Minibinder design against a pyridoxamine 5'-phosphate oxidase family protein

The target is a pyridoxamine 5'-phosphate oxidase family protein from an unclassified Bdellovibrio.

Target sequence: MKPHHGQIGAMNETEALKLMEENRFAHLACHNRDDIYLVPISYICTDGFIYSHSESGRKIDIMRKNPHVCVQVEKIEDYSHWKSVIAWGDFEELHGYEANEAMRLLLKKVSEESGAPRLSSLGLDMAAQLESAIIYRIKIKKVTGRFESSNPTSVNL

Starting binder sequence: MLKELIKEAKKLIKELEKEYKKDPEHNPQISLYIALLKVIKNEMKELDDDEDDDEETKEQREEAKELYKAIKKLAEKELKRVRAAQ

All structures and binding effects described here are computed predictions, not measurements.

Trial 1 makes A64E+L67F in helix 3 of the starting binder, the first template. A64 grazes target L122, and L67 rests on target L107 and L119. The variant is a far poorer predicted binder. It cannot be placed reliably on the target. A charge and a bulky ring may both fit badly among these leucines, but their effects cannot be separated.

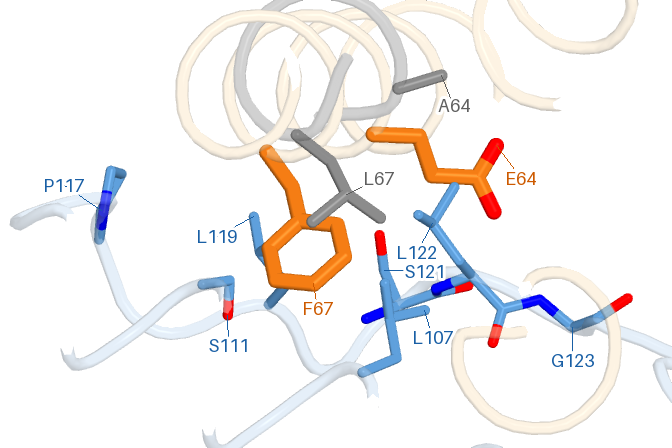
A64E and L67F, laid onto the earlier design's pose near target L107, L119 and L122, with old side chains gray, new ones orange and target residues blue. In every panel, a dashed line is a polar contact in that particular model; the description keeps to bonds found in a majority of the models.

Trial 2 tests E25K+E66D. Binder E25, in a loop, hydrogen-bonds to and lies against target Y37, while E66 in helix 3 touches target P117. The result is a poorer predicted binder. Its placement is uncertain, so it is only a guess that reversing one charge or shortening the other side chain disturbs those contacts.

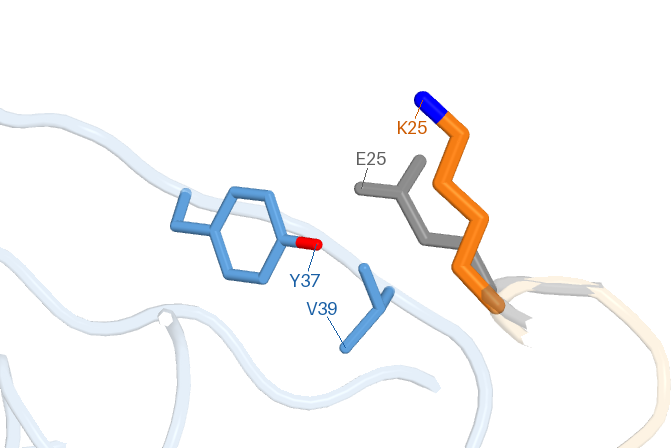
E25K beside target Y37 and V39.

Trial 3 introduces L36F+Q60E+E63Q. L36 in helix 2 contacts target L107 and V110. In helix 3, Q60 and E63 both hydrogen-bond to the backbone of target S121, and E63 also bonds to that serine's side chain and touches target L122. This is a better predicted binder and becomes the template. F36 keeps the leucine's contacts and adds target M103 and L106. Q63 retains a bond to S121, but the backbone bonds are gone and E60 only brushes L122. The ring probably covers the hydrophobic target helix well enough to outweigh those losses, although no variant isolates it.

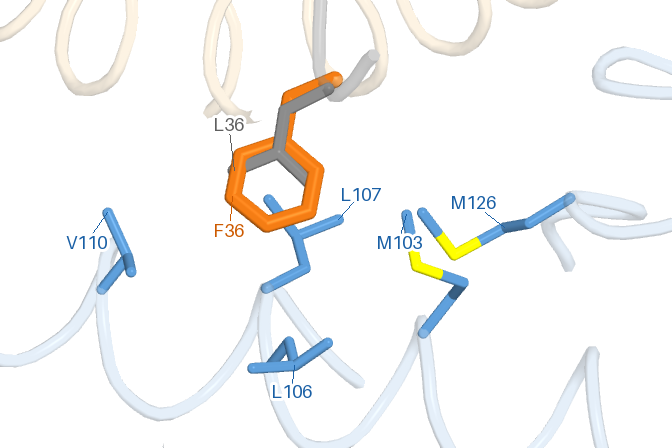
L36F among target M103, L106, L107, V110 and M126.

Trial 4 applies Y33L+V39I, both in helix 2. Y33 lightly touches target R24 and V110, and V39 sits against target M126, Q129 and L130. The pair gives a poorer predicted binder. L33 makes no lasting target contact, and I39 has the same partners as valine. Loss of the tyrosine or crowding by the extra methyl group could be responsible, but the contacts do not settle it.

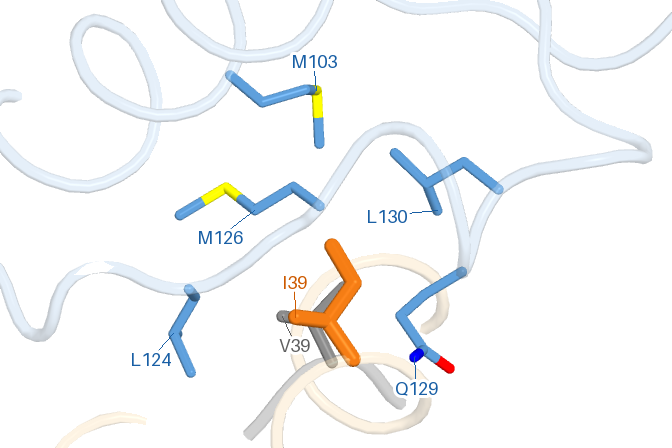
V39I with target M126, Q129 and L130.

In trial 5 the replacements are L32I+E66K. In the current template, L32 of helix 2 leans on target H53, and E66 just reaches target A116. A far poorer predicted binder results, with no dependable binding position. Isoleucine branches next to the backbone and may fit this helix less well, though the charge reversal could matter too.

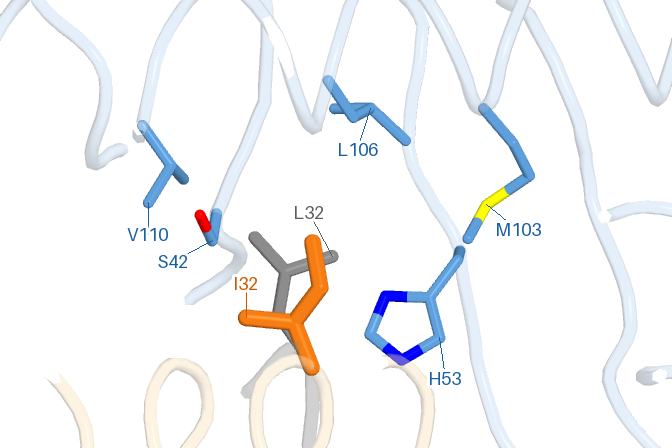
L32I near target S42, H53 and L106.

Trial 6 combines A35I+E76K. A35 in helix 2 nestles against target H53 and L130, whereas E76 in helix 3 has no consistent target contact. This variant is a much poorer predicted binder. I35 keeps H53 but loses L130, and K76 stays out of the interface. The likely problem is a large, branched side chain in a space suited to alanine.

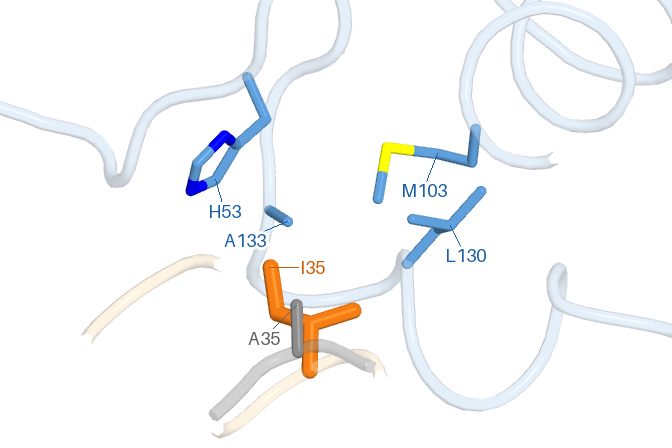
A35I near target H53, M103 and L130.

Trial 7 makes E25V+Q29Y+A35I. E25 bonds to target Y37, Q29 in helix 2 skims target R24, F25 and S42, and A35 meets target H53 and L130. Together they yield a far poorer predicted binder. V25 trades Y37 for target V39. Y29 lies against all three of the glutamine's neighbors and bonds to the R24 backbone, and binder S31 gains a bond to target H53. I35 touches H53 and target Q129 but again loses L130, which suggests that the added bonds cannot offset a poor fit at position 35.

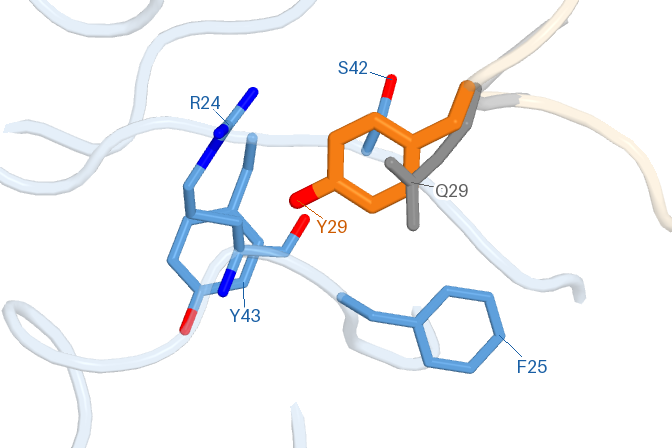
Q29Y with target R24, F25, S42 and Y43.

Trial 8 tries E25V+E43K+E76K. E25 has its bond to target Y37, E43 in helix 2 contacts target L124, and E76 has no regular partner on the target. The variant is about as good a predicted binder as the template, which is retained. V25 again moves to target V39, while K43 lies along target L122, G123 and L124 and bonds to the G123 backbone. K76 remains unengaged. The replacements may each be mild, or a gain at 43 may cancel a loss at 25.

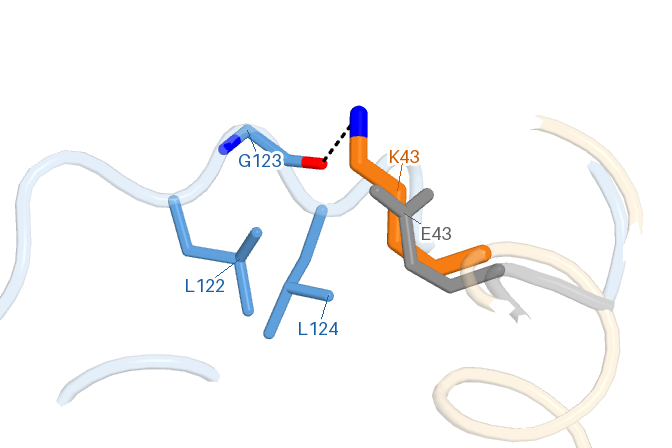
E43K alongside target L122, G123 and L124.

Trial 9 pairs Q29Y+V39I. Q29 has only glancing contact with target R24, F25 and S42, and binder V39 rests on target M126, Q129 and L130. The outcome is a poorer predicted binder. Y29 bonds to the R24 backbone and presses on R24 and S42, while I39 gains target L124 but leaves L130. Since trial 4 shares V39I, isoleucine is a plausible cause.

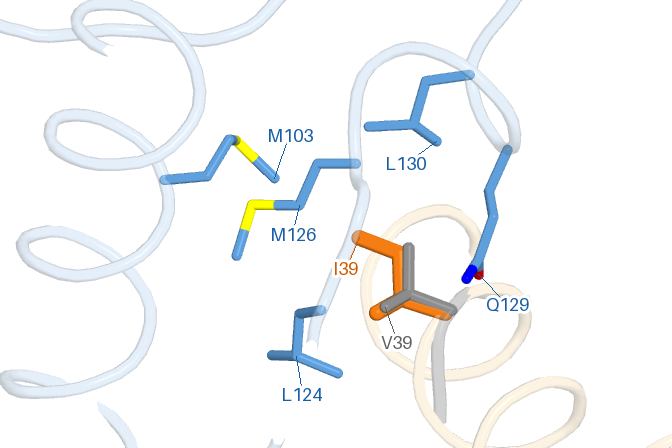
V39I near target L124, M126, Q129 and L130.

Trial 10 makes E25V+Q29Y, replacing the glutamate that bonds to target Y37 and the glutamine that grazes target R24, F25 and S42. It produces a poorer predicted binder. V25 touches target V39, Y29 bonds to the R24 backbone, and the backbone of binder P28 gains a bond to target S42. Losing Y37 may cost more than these additions return, although trial 8 tolerates that loss. The drop is smaller than in trial 7, which differs only by A35I, further implicating that replacement.

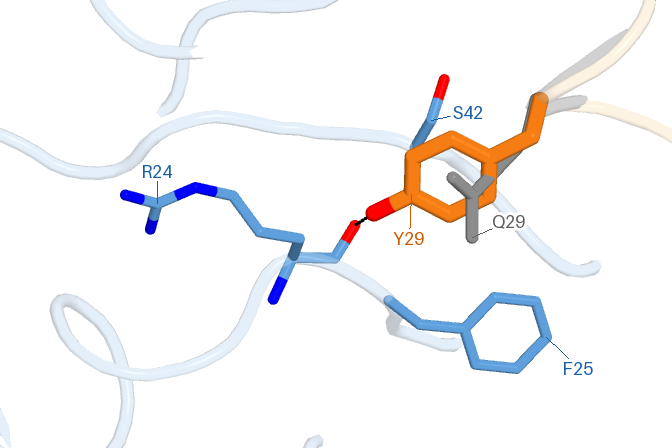
Q29Y beside target R24, F25 and S42.

Trial 11 introduces E46N+A64M. E46 in helix 2 has no persistent target contact, and A64 only brushes target L122. The variant is a better predicted binder and takes over as the template. N46 also stays off the target, M64 lightly touches target L122 and L124, and binder E43 gains a hydrogen bond to target Q129. A flexible, nonpolar methionine may suit this leucine-rich loop better than the glutamate of trial 1, but such light contacts explain the result only partly, and neither replacement is tested alone.

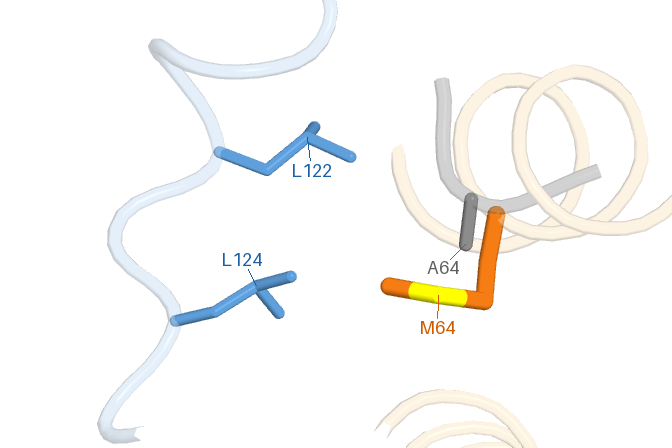
A64M next to target L122 and L124.

Trial 12 tests A35I+E43K. A35 sits against target H53 and L130, and E43 now both touches target L124 and bonds to target Q129. This gives a poorer predicted binder. I35 contacts target H53, M103 and Q129, and K43 exchanges the Q129 bond for one to the target G123 backbone. Binder Y20 gains a bond to target E55, as do binder S31 and the L32 backbone to H53. However, binder N42 loses its bond to Q129, and neither position 35 nor 39 still rests on L130. Helix 2 probably sits less well against Q129 and L130, despite the new bonds.

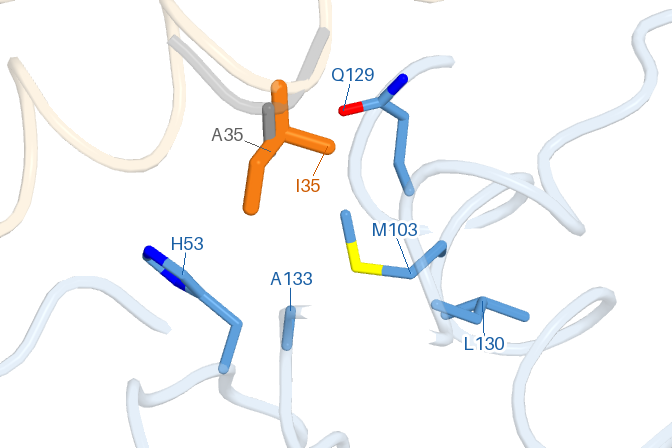
A35I among target H53, M103, Q129 and L130.

In trial 13 the replacements are E25V+V39I. E25 bonds to target Y37, and binder V39 contacts target M126, Q129 and L130. The design comes out a poorer predicted binder. V25 shifts to target V39, and I39 adds target M103 to the valine's partners, but binder E43 loses its bond to Q129. The lost hydrogen bonds may outweigh the extra nonpolar contact.

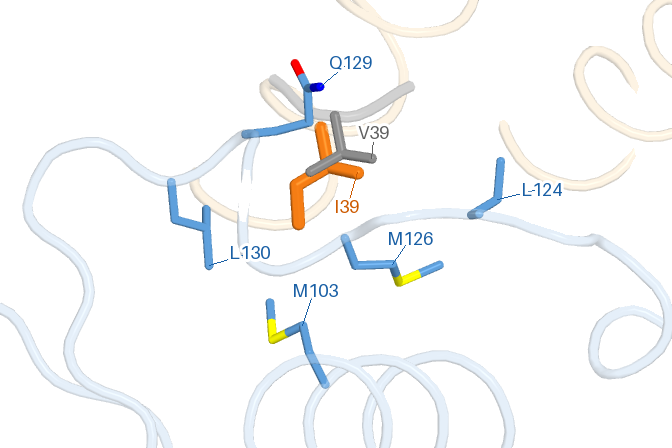
V39I with target M103, M126, Q129 and L130.

Trial 14 applies Q29Y+L74A. In this template Q29 touches target F25 and bonds to target S42, while L74 in helix 3 lies on target V110 and S114. The result is a better predicted binder, carried forward as the template. Y29 bonds to the backbone of target R24 and rests on R24 and S42, and A74 only skims the leucine's partners. Binder P28 now contacts S42 and bonds to it through its backbone, and binder Y33 settles onto V110. Q29Y also appears in three poorer variants, so its value may depend on its companions, or the smaller residue at 74 may help by making room for Y33.

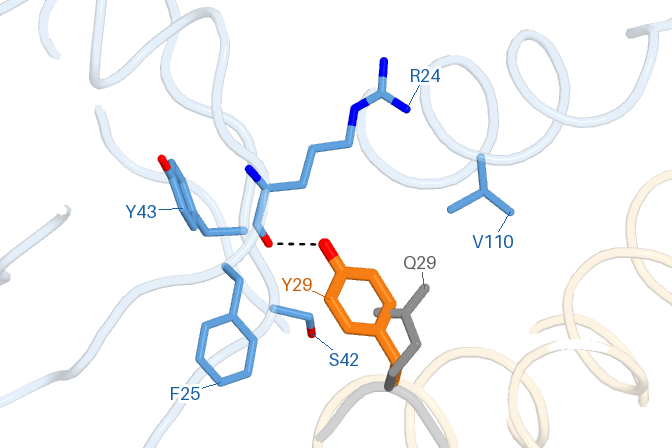
Q29Y with target R24, F25, S42 and V110.

Trial 15 makes L32P+F36Q+E43A along helix 2. L32 touches target H53, F36 spans target M103, L106, L107, V110 and M126, and E43 contacts target L124 and bonds to target Q129. The variant is a far poorer predicted binder. It shifts on the target, with P32 meeting target S42, Q36 keeping only L107 and A43 only L124. Binder H26 leaves target P40, and the bonds from P28 and Y29 disappear. Proline probably distorts the helix, and polar glutamine is a weak substitute for a ring on a hydrophobic patch.

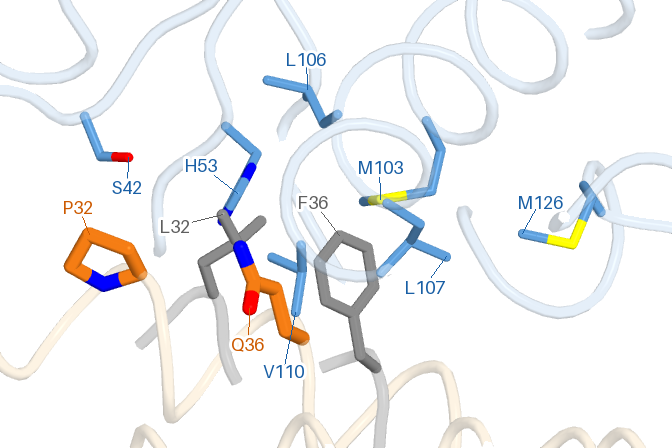
F36Q and L32P near target S42, H53, M103, L107 and V110.

Trial 16 combines Y20R+S31R+V39W. Y20 in helix 1 lies against target E55, S31 in helix 2 grazes target H53 and E55, and binder V39 meets target M126, Q129 and L130. These make a much poorer predicted binder. No reliable complex emerges. Tryptophan may be too large for the valine's space, though the arginines could also contribute.

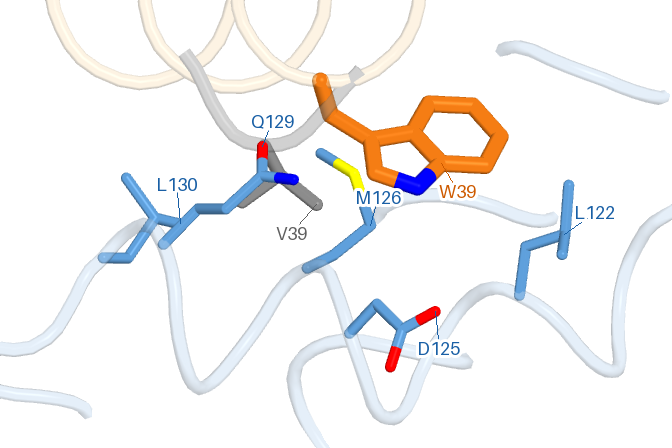
V39W near target M126, Q129 and L130.

The best design is that of trial 14, a far better predicted binder than the start, with a confidently modelled interface. It carries Q29Y+L36F+E46N+Q60E+E63Q+A64M+L74A.

Final binder sequence: MLKELIKEAKKLIKELEKEYKKDPEHNPYISLYIAFLKVIKNEMKNLDDDEDDDEETKEEREQMKELYKAIKKAAEKELKRVRAAQ

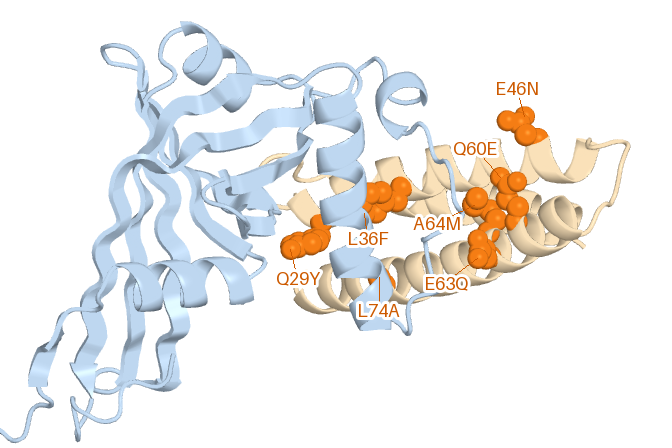
The final complex, with the target pale blue, the binder pale orange and side chains that differ from the start as orange spheres.

The predictions favor a binder that covers the target's hydrophobic M103, L106, L107 and V110 with an aromatic ring at position 36, supported by binder Y33, L67 and I71. Nearby they favor leucine at 32 and a small alanine at 35 against target H53, and valine at 39 against target M126, Q129 and L130. Along the target loop from S121 to L124, the preferred design has a hydrogen-bonding glutamine at 63 and a nonpolar methionine at 64. Around this core, binder E25 bonds to target Y37, N42 and E43 bond to target Q129, and P28 and Y29 engage target S42 and R24, with the tyrosine favored only in the variant that also has alanine at 74.

Because every trial changes several residues, the cautions are mostly inferences. The predictions disfavor larger side chains at 35 and 39, proline or isoleucine at 32, a polar residue at 36, and a charge at 64 together with a ring at 67. Extra hydrogen bonds elsewhere do not appear to make up for a poor fit of helix 2.